How does a nanobody grip a site that offers both a strand, whose backbone needs hydrogen-bond partners, and a helix bearing greasy and polar side chains? That is the problem posed by this DUF3630 family protein from a Chitinophagaceae bacterium. The structures and binding effects described here may be plausible, but all are computed and none is measured.

Target: MSVTLRTNLGSTEAVLSDDGTLNLFYQIADIVSRDLKVRFLQKEDDVDSVNWIFRYKGQNFTLHYSIYNGISILPAASKDAERNNKVLTEMAIVVGSRLDNGTAVRKRA

Starting nanobody: QVQLQESGGGLVQAGGSLRLSCAASGSIFSFDKAGWYRQAPGKQREFVAISALSVQVYAGSVKGRFTISRDNAKNTVYLQMNSLEPEDTAVYYCNVRDDDNSYWGQGTQVTVSA

Numbering is sequential along each chain, and every mutation is in the nanobody. Initially, CDR2 pairs with the target's M1–L5 strand and leans against its helix around I93. Each candidate is built on, and compared with, the best design so far, called the reference.

Are L53->V and Y58->R together predicted to be deleterious to binding? L53 rests against target S97, and Y58 makes backbone hydrogen bonds to target V3 and L5. Yes, severely. No reliable binding arrangement emerges, and neither mutation can be blamed separately.

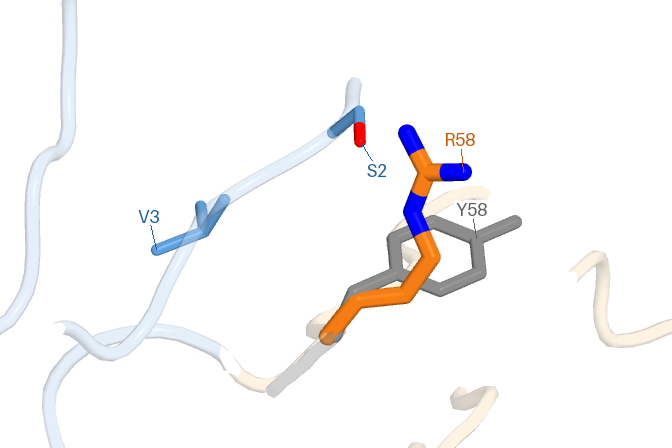
Y58->R near target S2 and V3, with the old side chain gray, the new one orange and target residues blue. Each close-up shows one of several predicted models, with close polar atoms joined by dashes; the text follows the consensus of the predictions, so the two can differ.

Would R97->E, at a CDR3 position with no steady target contact, be expected to disrupt binding? No, it enhances predicted binding and enters the reference. The glutamate makes no steady contact either, so contacts do not explain the benefit of reversing the charge.

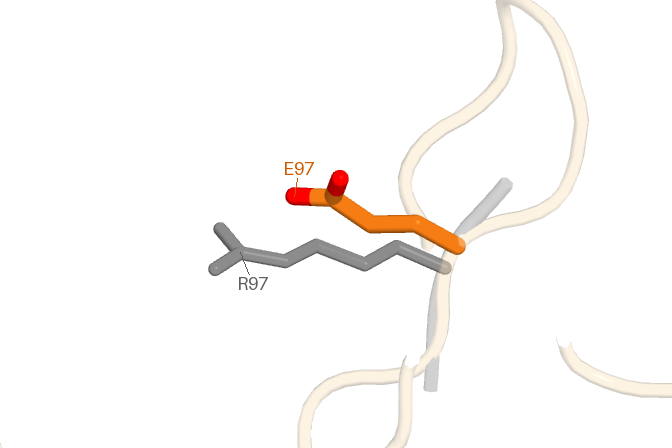
R97->E, with no target residue close enough to draw.

Should L53->V with V55->T count as a predicted downgrade? L53 touches target S97, while V55 lies against target I93, G96 and S97. Yes, a large one. V53 loses its contact, T55 keeps only I93, and binder S54 loses its hydrogen bond to target D100. Swapping a methyl for a hydroxyl may loosen the fit against the helix, though L53->V could contribute.

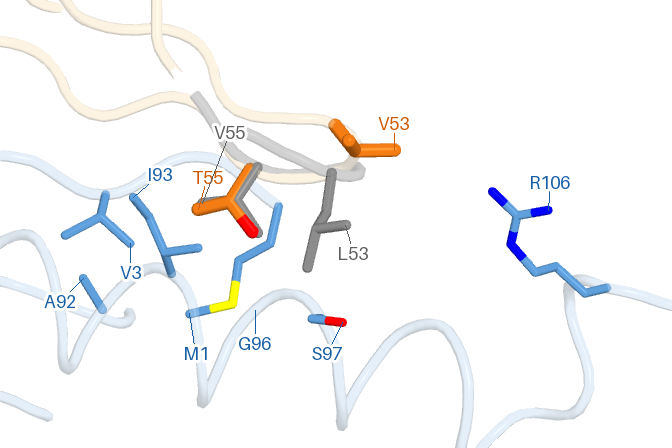
V55->T and L53->V near target I93, G96 and S97.

Is L53->G with Q56->M deleterious in the model? L53 meets target S97, and Q56 pairs through its backbone with target M1 and V3. No, it is about neutral, and the reference stays. G53 gives up its contact while M56 keeps the pairing, suggesting that the leucine's contact is dispensable, at least alongside this methionine.

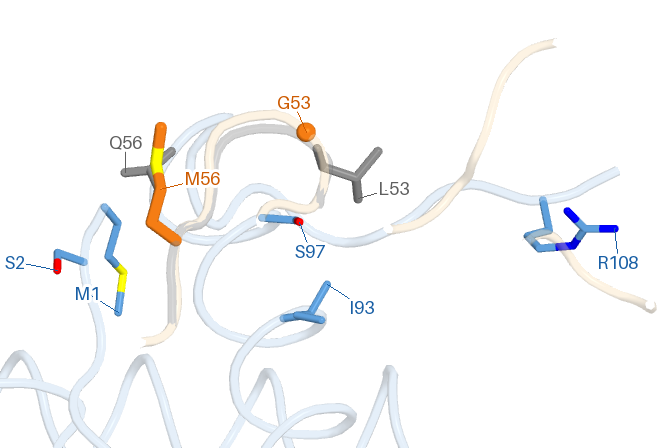
Q56->M and L53->G near target M1, S2 and S97.

Would Y58->H, where the backbone bonds to target V3 and L5, disrupt modelled binding? No, binding looks undisturbed, though the mutation is not kept. H58 retains those bonds, presumably because they do not need the tyrosine ring, while binder V57 loses touch with target L5.

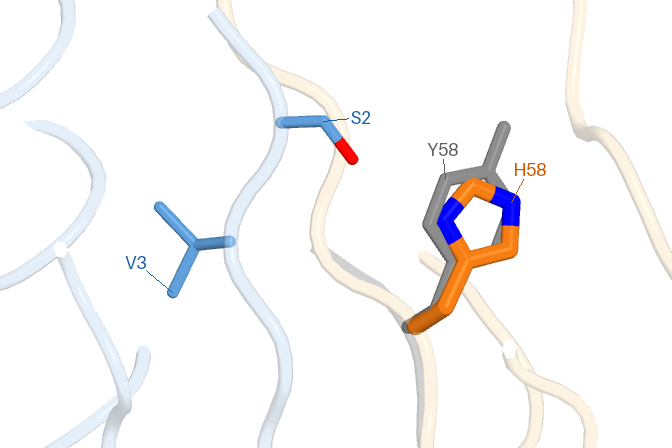
Y58->H beside target S2 and V3.

Is V57->K, which replaces a valine nestled against target V3, L5 and T89, a predicted downgrade? Yes, a steep one. The complex can no longer be modelled with confidence. A long, charged lysine probably cannot be buried in this largely nonpolar groove between strand and helix.

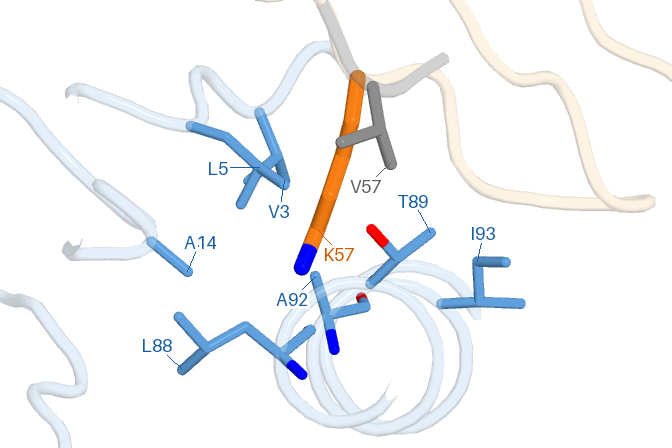
V57->K overlaid on the reference pose, among target V3, L5, T89, A92 and I93.

Is A59->T, at a residue that only grazes target T4 and L5, expected to be deleterious? No, it is roughly neutral and is left behind. Threonine brushes the same residues just as lightly, so this position seems to have some room to spare.

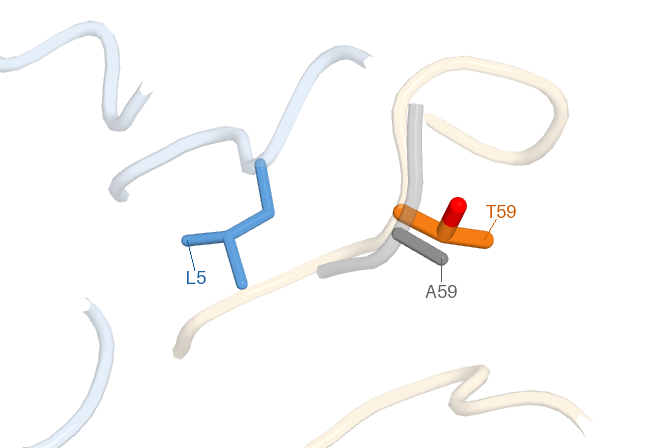
A59->T near target L5.

Would A52->L, which enlarges a side chain lying against target I93, disrupt predicted binding? Yes, badly. The candidate finds no dependable placement on the target. Leucine suits I93 chemically, but the space probably holds little more than alanine's methyl group.

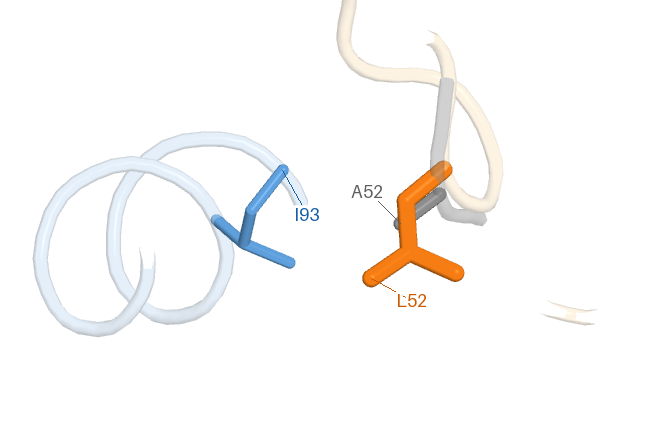
A52->L beside target I93.

Should L53->I with S54->R be considered a computed downgrade? L53 contacts target S97, while S54 pairs with the backbone of target M1 and both touches and hydrogen-bonds to target D100. Yes, a downgrade. I53 only skims S97, and R54 keeps the backbone bond but loses D100 despite its opposite charge. Arginine may be too long for that partner, although its effect is not isolated.

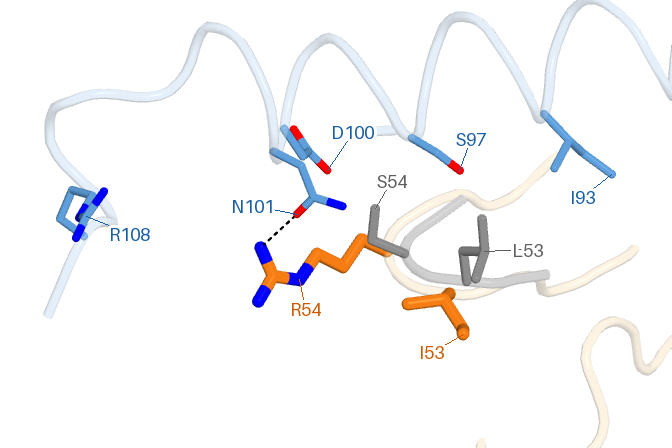
S54->R and L53->I near target S97, D100 and R108.

Are I50->S and S54->R jointly deleterious in the prediction? I50 lightly touches target T89, and S54 engages target M1 and D100. Yes, strongly. No convincing complex forms. Serine may strip nonpolar support from CDR2 on top of any cost from arginine, but their shares are unknown.

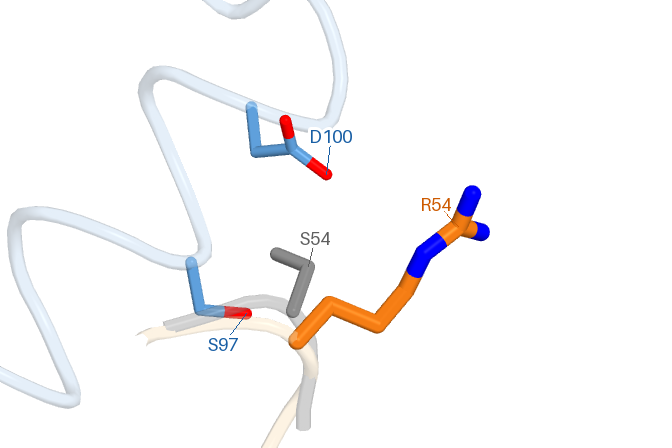
S54->R near target S97 and D100.

Would A52->I, again at the contact with target I93, be expected to disrupt binding? Yes, heavily. The binding arrangement becomes uncertain, as with leucine. Two differently branched side chains faring alike points to size as the likely problem.

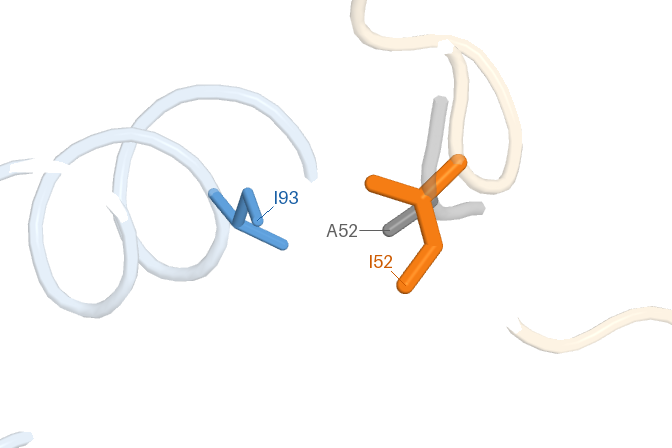
A52->I beside target I93.

Is Q56->V, within the backbone pairing to target M1 and V3, a modelled downgrade? Yes, it is. Yet V56 keeps the pairing and adds contact with target S2, so the contacts do not explain the decline. Since methionine was tolerated alongside G53, a longer, flexible side chain may suit this position better.

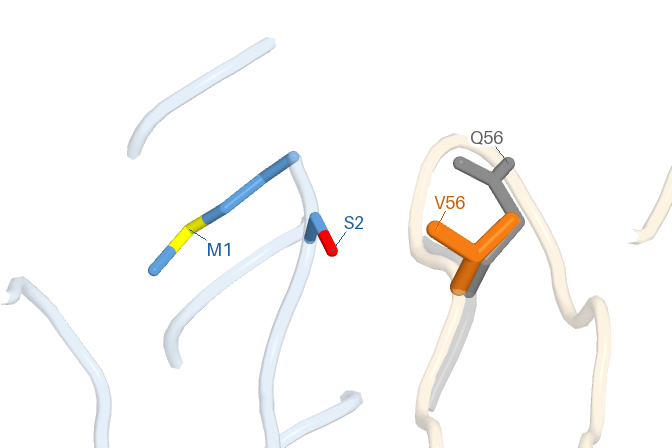
Q56->V beside target M1 and S2.

Are S54->F and Y58->W predicted to be deleterious together? S54 bonds to target M1 and D100, and Y58 to target V3 and L5. Yes, greatly. The model settles on no trustworthy complex. Phenylalanine has no hydroxyl to offer D100, and either larger side chain might crowd the interface.

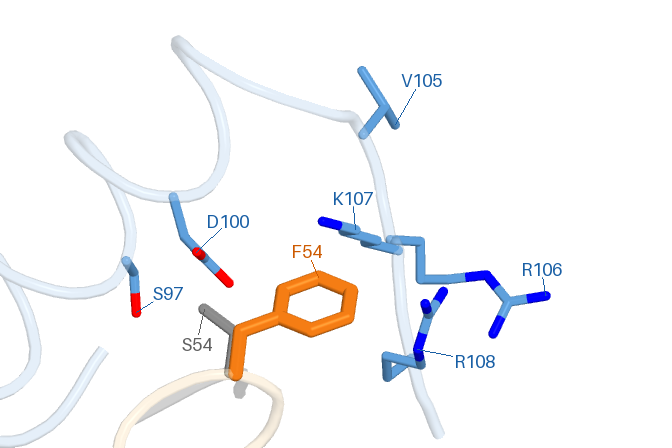
S54->F near target S97, D100 and R106.

Would S54->T with V57->I disrupt computed binding? S54 engages target M1 and D100, while V57 sits against target V3, L5 and T89. No, the pair enhances it and joins the reference. T54 preserves serine's interactions, and I57 keeps valine's contacts while also reaching target I93. Fuller nonpolar filling of the groove is a plausible reason, though neither mutation is tested alone.

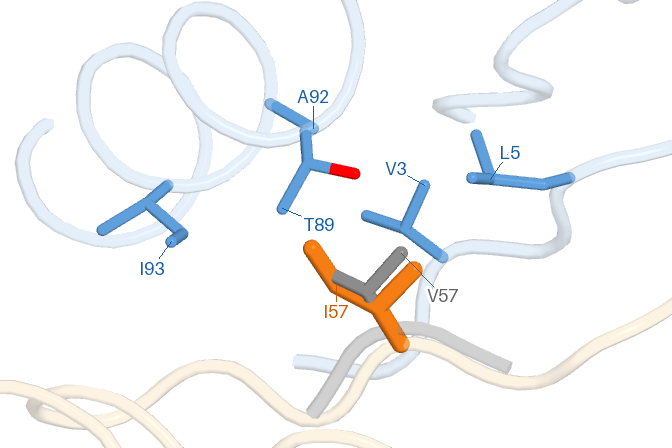
V57->I among target V3, L5, T89, A92 and I93.

Should A34->M with Y58->H be considered a predicted downgrade? A34 in CDR1 has no steady target contact, and Y58 pairs with target V3 and L5. No, it is an upgrade, and both are carried forward. H58 keeps the pairing, while M34 makes no steady contact. Histidine alone was neutral in an earlier reference, so methionine may help, perhaps by filling the nanobody's core.

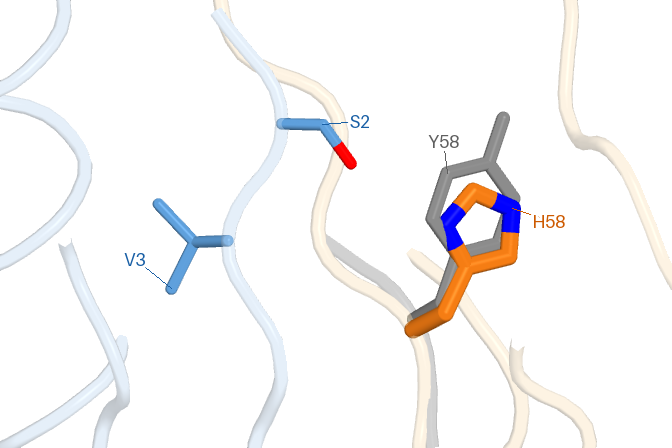
Y58->H beside target S2 and V3.

Is I50->V, at a residue now resting against target T89, deleterious to predicted binding? No, it is advantageous and is kept. V50 touches T89 only faintly, so added contact is not the reason. A slightly smaller side chain that remains nonpolar, unlike serine, may let its neighbors settle.

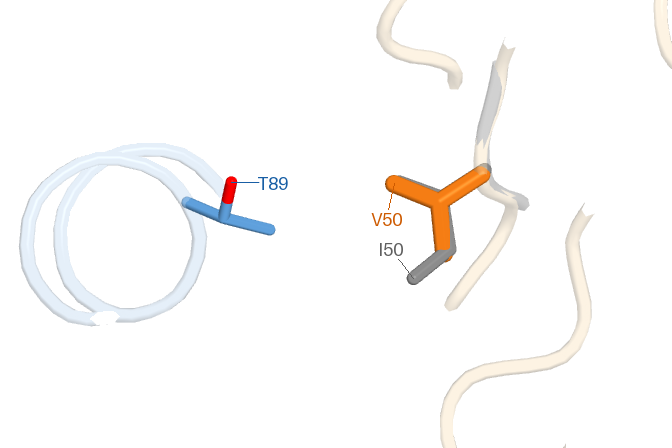
I50->V near target T89.

That candidate is the best overall, with a confidently modelled interface and far better predicted binding than the start. It carries A34->M, I50->V, S54->T, V57->I, Y58->H and R97->E.

Final nanobody: QVQLQESGGGLVQAGGSLRLSCAASGSIFSFDKMGWYRQAPGKQREFVAVSALTVQIHAGSVKGRFTISRDNAKNTVYLQMNSLEPEDTAVYYCNVEDDDNSYWGQGTQVTVSA

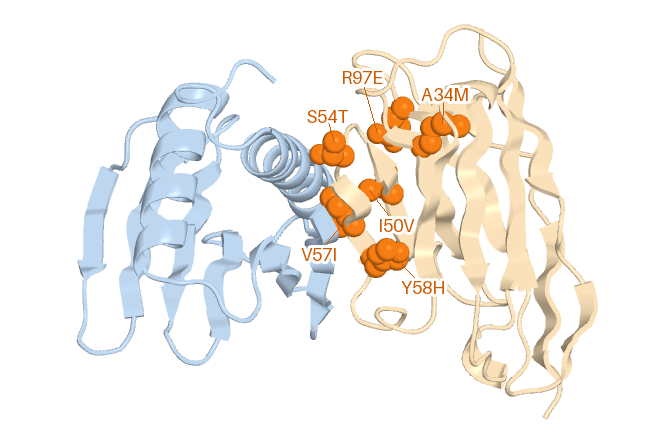
The final complex, with the target pale blue, the nanobody pale orange and side chains that differ from the start as orange spheres.

What does this target want from a binder? The predictions favor backbone pairing from binder positions 54, 56, 58 and 60 to target M1, V3 and L5. Around that pairing, they favor a tiny alanine at 52 against target I93, valine at 55 on the helix, a nonpolar isoleucine at 57 in the groove, and a small hydroxyl side chain at 54 for target D100. Binder K33 and F47 add contacts with target I93 and L5, while binder K63 hydrogen-bonds to target T4 and forms a salt bridge with target D18. Valine at 50 and glutamate at 97 are also preferred, and 58 accepts tyrosine or histidine.

The predictions argue against bulk at 52, lysine at 57 and valine at 56. Less certainly, since these mutations come only in pairs, they discourage large residues at 54, polar ones at 50 or 55, valine or isoleucine at 53, and arginine or tryptophan at 58.